# Substitutions in a minibinder against the cell shape determination protein CcmA

Target, CcmA from Spirochaetota: MEEEVKLSVVDEEEVDTVLGSEIEFEGDVESSKSLMIKGKISGSIRCGAELYITEQAEVHANIHAATVVIRGKVYGDISADSLIAVLDWGHVEGNLTAPDIYLSPDCFFKGTTVFTS

Starting minibinder, 93 residues: DRKIKILMIIEMFKPETGKFLSLNFRFFDTPFNKKFKEEMAKLLLSGASIEEILKDLSKYETLFGGNLDGYKILIIIELEVDGVKEIFTFIRN

Co-folded model of the target and the binder:
């Protein structure tokens, strides 16, 4: 589905910081810039811009970002200033809080949603 | 077999734009991380520069995917080899 074309055309080279798939981390990440997570992270994530969680990723964290786009696995609570999008094959367990929340028909979601004004 | 533990703090700040990145984490004990920990320990103990540390980190698509021009960088690494701890501090203005 290409309704969110801009979300689906994000080039990894256009993202400010990419945390790769080969190394697994435990800790805290804070960024004012766009962030892509391809690996396994636990802890907390705060991003002042777009956060992309790719198909390979497994995230056990509470997340806050301006926009969160999820194609991988997230276990934890997620809040966003603008949008949380769980795309095809995304797997989220936790509570979502954002002005707008998109859940693909092909995603897995277990938790609650709260739409903020 | 040598036990290597790494705790790493990375802070980057670009004064011109106010953009920043702050990472504070430990590496899990995985086969991939074991290779990374051994390589990093070798670099640290041989007296590597901040540029060598950053270059090595980028080899694995692990921490930096972008242009670091204009960033002030602080890296603090606590390296523990067989229970003996050492702290390394790197600064780039």
């Amino acid at each position: 589905m290409e309704e969110e074309v801009k979300l689906s055309v994000v080039d990894e080279e256009e993202v400010d910081t990419v945390l790769g798939s080969e190394i697994e981390f435990e800790g805290d990440v804070e960024s004012s810039k766009s962030l892509m997570i391809k690996g396994k992270i636990s802890g907390s994530i705060r991003c002042g811009a777009e956060l992309y969680i790719t198909e390979q990723a497994e995230v056990h964290a509470n997340i806050h970002a301006a926009t969160v786009v999820i194609r991988g696995k997230v276990y934890g609570d997620i809040s966003a200033d603008s949008l949380i999008a769980v795309l095809d094959w995304g797997h989220v367990e936790g509570n979502l809080t954002a002005p707008d929340i998109y859940l693909s028909p092909d995603c897995f979601f277990k938790g609650t949603t709260v739409f903020t004004s | 077999d040598r036990k290597i533990k790494i705790l790493m703090i990375i802070e980057m700040f670009k004064p011109e734009t106010g953009k920043f990145l702050s990472l504070n984490f430990r590496f899990f004990d995985t086969p991939f991380n074991k290779k990374f920990k051994e390589e990093m320990a070798k670099l640290l103990l041989s007296g590597a520069s901040i540029e060598e540390i950053l270059k090595d980190l980028s080899k694995y698509e692990t921490l930096f995917g972008g242009n670091l021009d204009g960033y002030k960088i602080l890296i603090i690494i606590e390296l523990e080899v067989d229970g003996v701890k050492e702290i390394f501090t790197f600064i780039r203005n």

The site centered on the target strand from E24 to S31, the loop from G20 to I23, and the short strand from T17 to L19. In the starting model, the binder's second strand paired with the longer target strand through backbone hydrogen bonds, laying hydrophobic side chains against target I23, F25 and V29. Its first two helices met the loop, and its third strand bonded to target G20.

All structures were computed rather than measured, and each change in binding reflects how a structure prediction model rated that variant's interface.

## Variant 1: R26Y and G66R

Binder R26, in the second strand, made a backbone hydrogen bond and a salt bridge with target E26, while binder G66, in a loop, grazed target D16. Replacing them with tyrosine and arginine was disfavored by the calculation, so the starting design remained the running best. The variant could not be placed reliably on the target. Tyrosine cannot form the salt bridge, but either substitution could have been responsible.

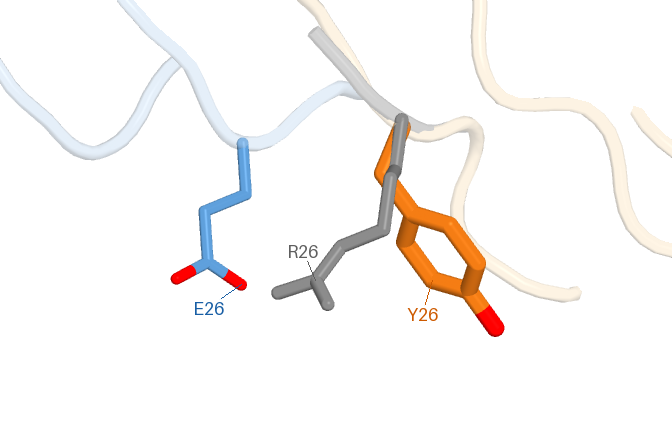
R26Y beside target E26, with the old side chain in gray, the new one in orange and the target in blue. Throughout, dashed lines are the polar contacts of just the one model drawn; the text counts only contacts that most of the models share.

## Variant 2: L21Y and L23F

Both leucines lay in the binder's second strand, L21 against target T17 and S31, and L23 against target V29. Making them aromatic was computed to be strongly unfavorable. No dependable binding mode emerged. The rings may have been too bulky to let the strands pair closely.

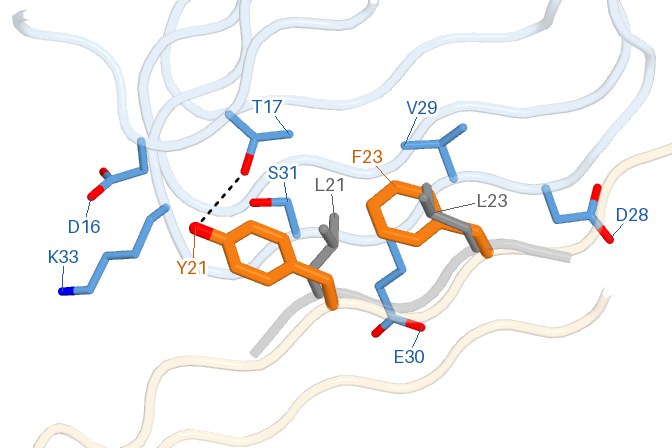
L21Y and L23F with target D16, T17, D28 to S31 and K33.

## Variant 3: F20A and F27H

These substitutions fell near opposite ends of the second strand. Binder F20 covered target E30, S31 and S32, and binder F27 rested on target I23 and F25. The calculation disfavored the pair and left the new contacts uncertain. Alanine removes a ring and histidine is more polar than phenylalanine, so packing could have suffered at either end.

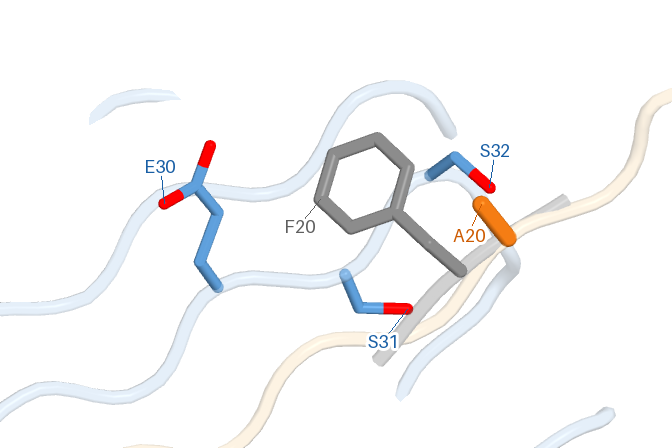
F20A with target E30, S31 and S32.

## Variant 4: S22N and N33Y

Binder S22 paired through its backbone with target E30. Binder N33, in the first helix, touched target I23 and hydrogen-bonded to the backbone of target E24. This variant was heavily disfavored by the calculation, and its placement was unresolved. A tyrosine would probably struggle to reproduce asparagine's short reach to the backbone, although S22N may also have contributed.

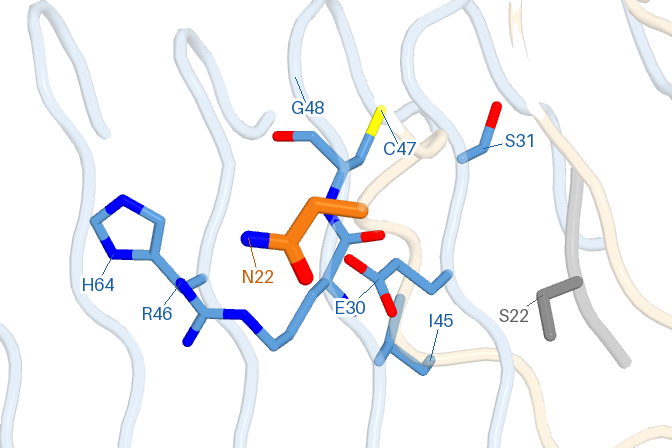
S22N, laid onto the earlier design's pose, with target residues including E30, S31 and R46.

## Variant 5: K19W and F36Q

Binder K19, in the second strand, lay along target K33, and binder F36 reached from the first helix to target I23. Tryptophan and glutamine here were computed to be very unfavorable. There was no trustworthy complex to inspect. Polar glutamine is plausibly a poor partner for isoleucine, but its effect could not be separated from that of the large tryptophan.

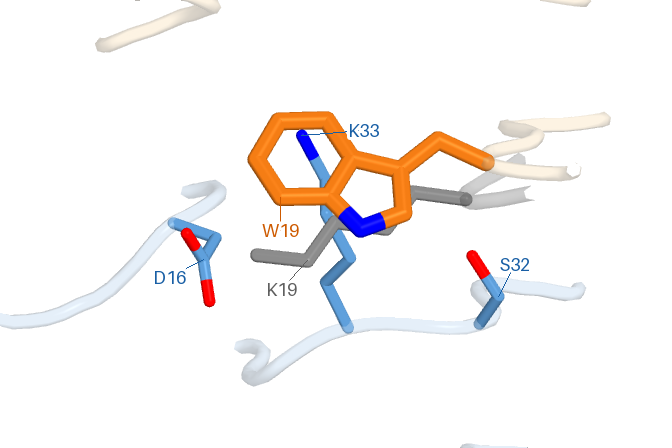
K19W with target D16, S32 and K33.

## Variant 6: F25N and F27R

Binder F25 met the target's own F25, and binder F27 contacted both that ring and target I23. The calculation strongly disfavored exchanging them for asparagine and arginine. The model settled on no reliable arrangement, perhaps because polar and charged groups would have to shed water to cover this hydrophobic patch.

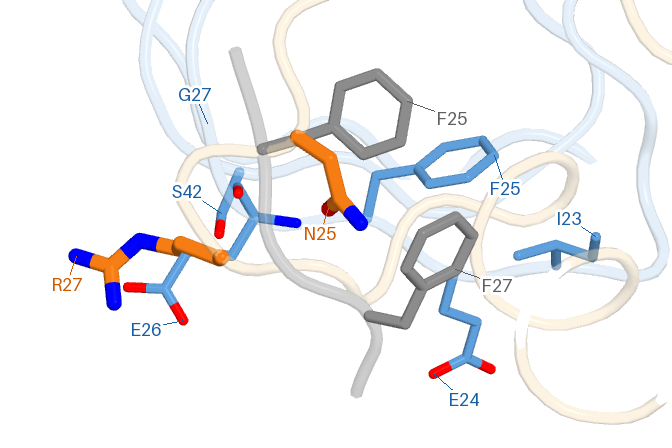
F25N and F27R, laid onto the earlier design's pose, with target I23 to G27 and S42.

## Variant 7: L21V

This lone substitution shortened binder L21, which had contacted target T17 and S31. It was computed to be unfavorable, and the binder's position became uncertain. Hydrophobicity alone was evidently insufficient. Valine branches close to the backbone and may have lacked the reach or shape to meet both target residues.

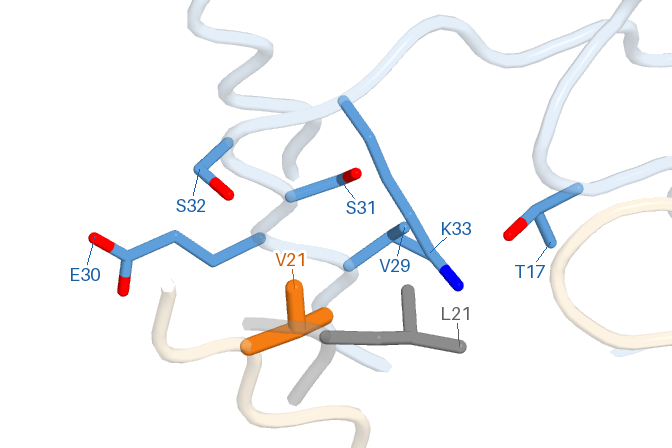
L21V, laid onto the earlier design's pose, with target T17 and V29 to K33.

## Variant 8: G18P and L21R

Binder G18, early in the second strand, only brushed target S32, while binder L21 sat against target T17 and S31. Proline and arginine were disfavored by the calculation by a wide margin, leaving the starting design as the running best. No contacts could be assigned with confidence. Proline may have distorted the strand, or arginine may have put a charge where leucine had fitted.

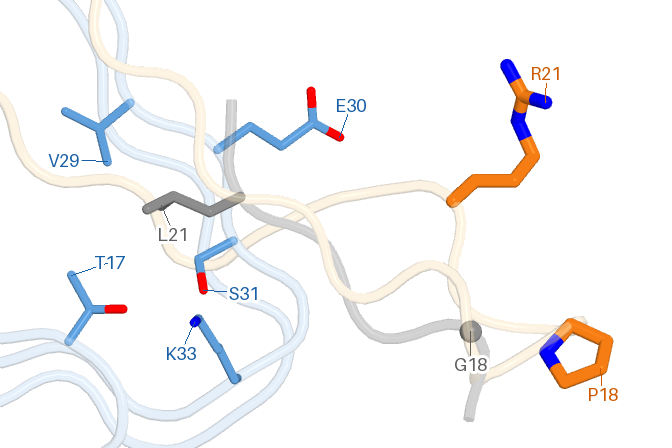
G18P and L21R, laid onto the earlier design's pose, with target T17, V29 to S31 and K33.

## Variant 9: F32K

Binder F32, in the first helix, leaned its ring on target E22. Lysine was favored by the calculation, and F32K was carried forward in the new running best.

The lysine made only light contact with target S21, E22 and E24, but a positive charge probably suited those glutamates better than a nonpolar ring. Farther away, binder F64 gained packing against target E12 and V18 and a backbone hydrogen bond with V18, so part of the benefit may have been indirect.

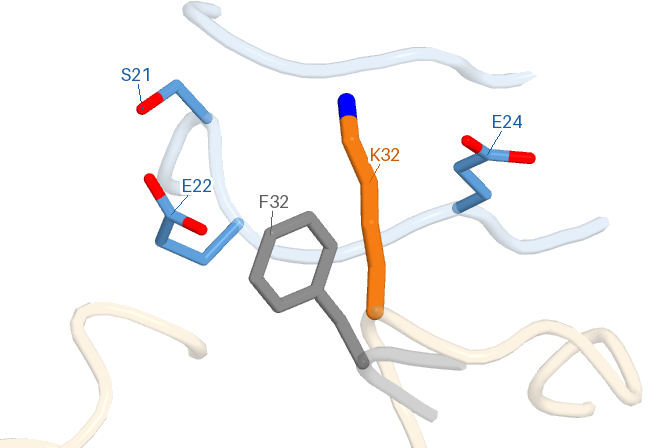
F32K with target S21, E22 and E24.

## Variant 10: F25Y and L63F

Binder F25 lay against target F25, and binder L63, in the third strand, skimmed target T17, V18 and L19. Enlarging both was computed to be highly unfavorable, and neither change was kept. The predicted complex was unreliable. A buried hydroxyl at position 25 or crowding at position 63 could each account for the result.

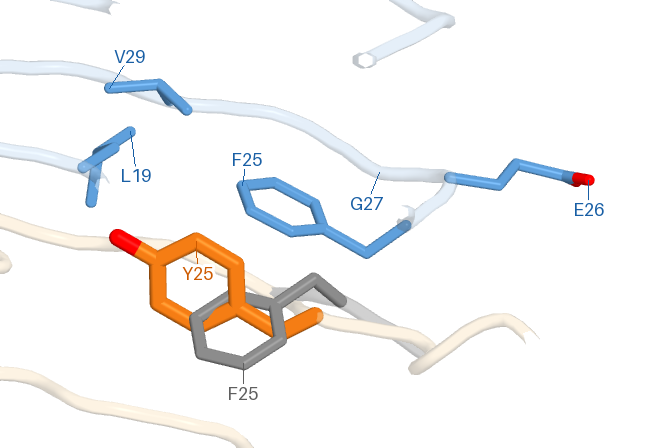
F25Y, laid onto the earlier design's pose, with target L19, F25 to G27 and V29.

## Variant 11: F25M and L63S

The same binder residues, F25 on target F25 and L63 loosely beside target T17 to L19, now became methionine and serine. The calculation strongly favored this variant, and both substitutions joined F32K in the running best.

Binder M25 kept the contact with target F25, and binder S63 formed a backbone hydrogen bond with target V18. Binder F28 reached target K40, while binder F27 and F36 regained their packing on target F25 and I23, respectively. Binder R26 lost its salt bridge, which was thus dispensable here, and binder F64 lost its contact with target E12 and its bond to V18. A flexible methionine and a smaller serine may have let the surfaces settle together, though neither was tested alone.

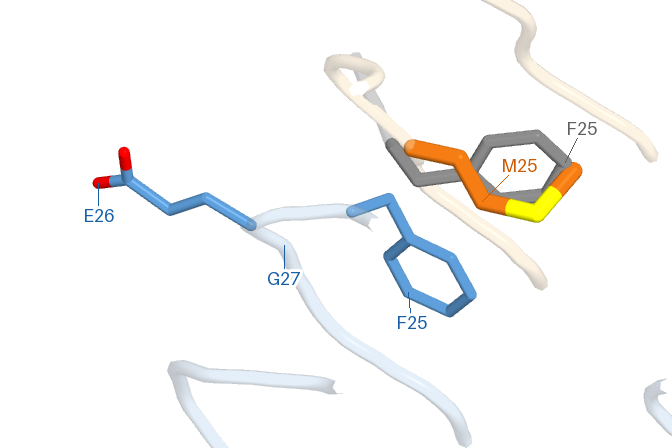
F25M with target F25, E26 and G27.

## Variant 12: F28K

Binder F28, in the loop after the second strand, bonded to the backbone of target E24 and lay across target E24, F25, E26 and K40. Lysine in its place was computed to be strongly unfavorable.

The binder shifted, with K28 now touching and backbone-bonding to target E26. At the strand's other end, binder F20 moved its packing from target E30 and S31 to K33. The broad ring at position 28 therefore seemed to hold the strands in register, which lysine did not do despite the nearby glutamates.

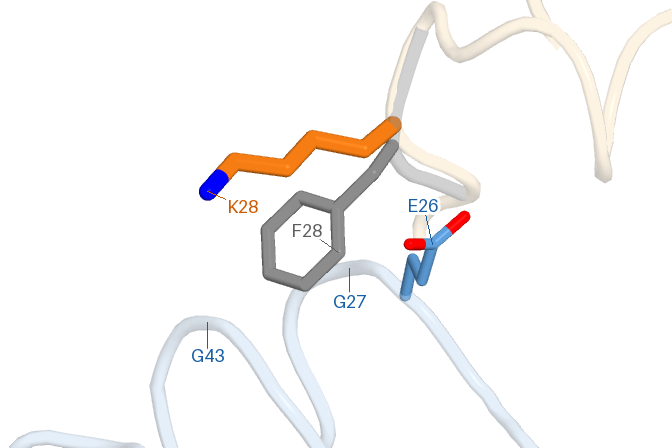
F28K, with the old binder laid onto the new pose, beside target E26, G27 and G43.

## Variant 13: R26T and F28K

Binder R26 and F28 made backbone hydrogen bonds with target E26 and E24, respectively, and the ring packed broadly around them. Threonine and lysine were heavily disfavored by the calculation. Both new residues merely grazed target E24, and those bonds were gone. F28K had been costly alone, and threonine did not rescue it.

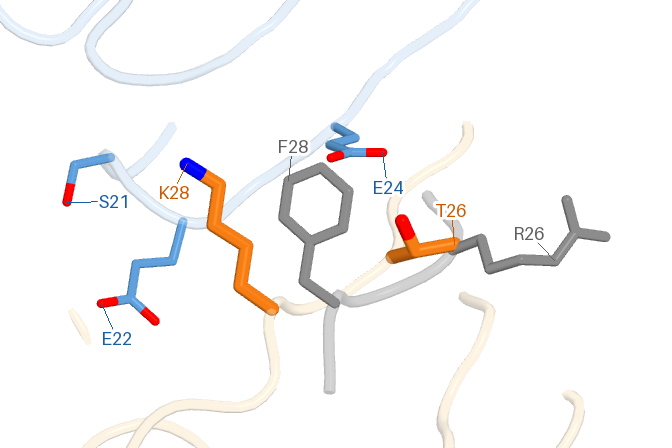
R26T and F28K, with the old binder laid onto the new pose, beside target S21, E22 and E24.

## Variant 14: R26W and F28R

Here tryptophan and arginine replaced the same binder partners of target E26 and E24. The combination was computed to be very unfavorable, so variant 11 remained the running best.

Binder W26 paired with target D28 and also touched E30. Binder R28 paired with target E26, contacted G27 and G43, and formed a salt bridge with D28. Each had slid two residues along the target strand, again suggesting that F28 helped set the register. The new contacts apparently did not make up for those displaced.

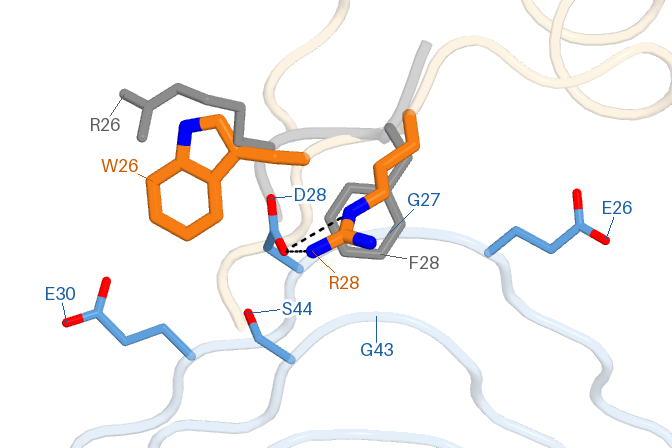
R26W and F28R, with the old binder laid onto the new pose, beside target E26 to D28, E30, G43 and S44.

## Variant 15: L23Y and E61A

Binder L23 rested on target V29. Binder E61, in the third strand, had a backbone bond with target G20, a hydrogen bond to S21 and a salt bridge with K38. The calculation strongly disfavored tyrosine and alanine at these positions, and both were dropped.

Binder Y23 reached target L19 as well as V29, whereas A61 scarcely met target V18 and L19. Binder Y60 and T62 gained backbone bonds with target G20 and V18, but binder L21 lost target T17 and binder T62 lost target L19. Tyrosine may have disturbed neighboring packing, consistent with variant 2, or alanine may have offered too little surface.

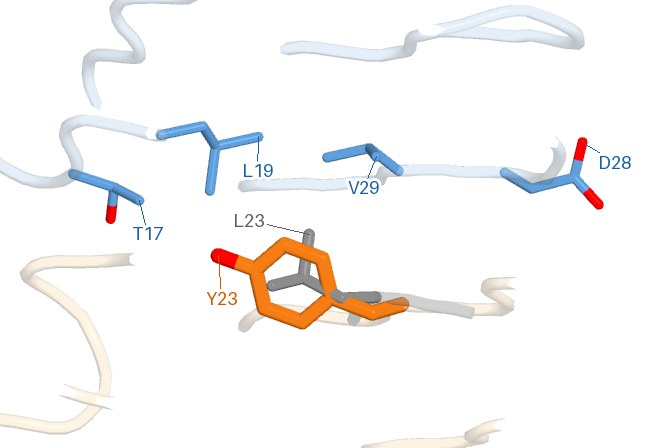
L23Y with target T17, L19, D28 and V29.

## Variant 16: E61M and S63L

Methionine replaced binder E61, with its polar links to target G20, S21 and K38, and binder S63, backbone-bonded to target V18, reverted to leucine. The pair was computed to be favorable and gave the new running best.

Binder M61 packed against target L19, while L63 only brushed target D16 and T17. Binder L23 also reached target L19, and binder Y60 and T62 made backbone bonds with target G20 and V18. Binder T62 gave up target L19 and G20, and F64 lost its packing on target T17. The same new backbone bonds had appeared in variant 15, so hydrophobic cover of target L19 by methionine and leucine was the likelier advantage, although the substitutions were not separated.

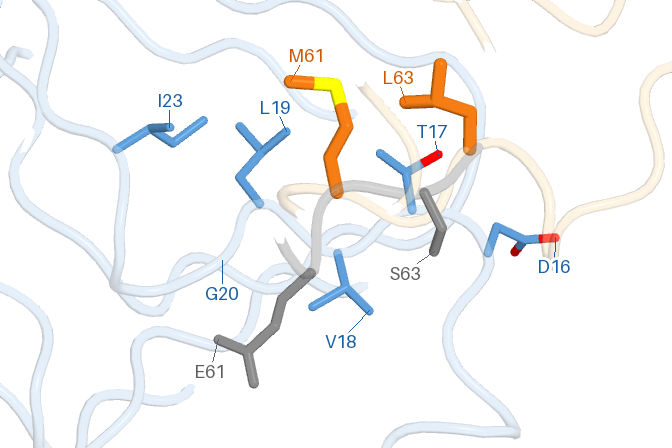
E61M and S63L, with the old binder laid onto the new pose, beside target D16 to G20 and I23.

## The overall best design

Variant 16 ranked highest and was strongly favored by the calculation over the start. It carried F25M, F32K and E61M, with position 63 back at leucine.

Final sequence: DRKIKILMIIEMFKPETGKFLSLNMRFFDTPKNKKFKEEMAKLLLSGASIEEILKDLSKYMTLFGGNLDGYKILIIIELEVDGVKEIFTFIRN

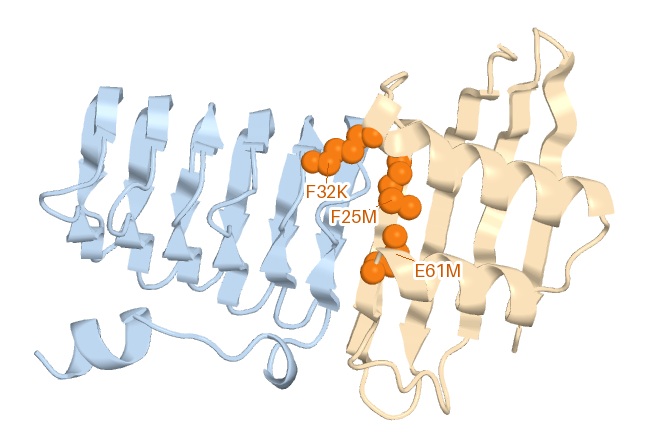
The final complex, with the target in pale blue, the binder in pale orange and the side chains that differ from the start as orange spheres.

## What this target wants from a binder

The predictions favored a binder strand paired in register with the target, using the backbones of binder residues 20, 22, 24, 26 and 28 to meet target S32, E30, D28, E26 and E24. Binder Y60, T62, F64 and G65 added backbone bonds along target D16 to G20.

Single substitutions gave the clearest predicted preferences: phenylalanine over lysine at binder position 28, leucine over valine at 21, and lysine over phenylalanine at 32, beside the target's glutamates. Paired substitutions pointed less directly to hydrophobic cover for target L19, I23, F25 and V29, with flexible, nonaromatic side chains at binder positions 23, 25 and 61 and phenylalanines at 27 and 36. They were also consistent with keeping binder F20 and N33. Position 63 accepted serine or leucine, and neither starting salt bridge was required.

The calculation argued against positive charge at binder position 28 and, with the caution due to paired changes, against new rings at 21, 23 or 63 and polar groups facing the target's hydrophobic patch. New contacts were not enough when the strands slipped out of register.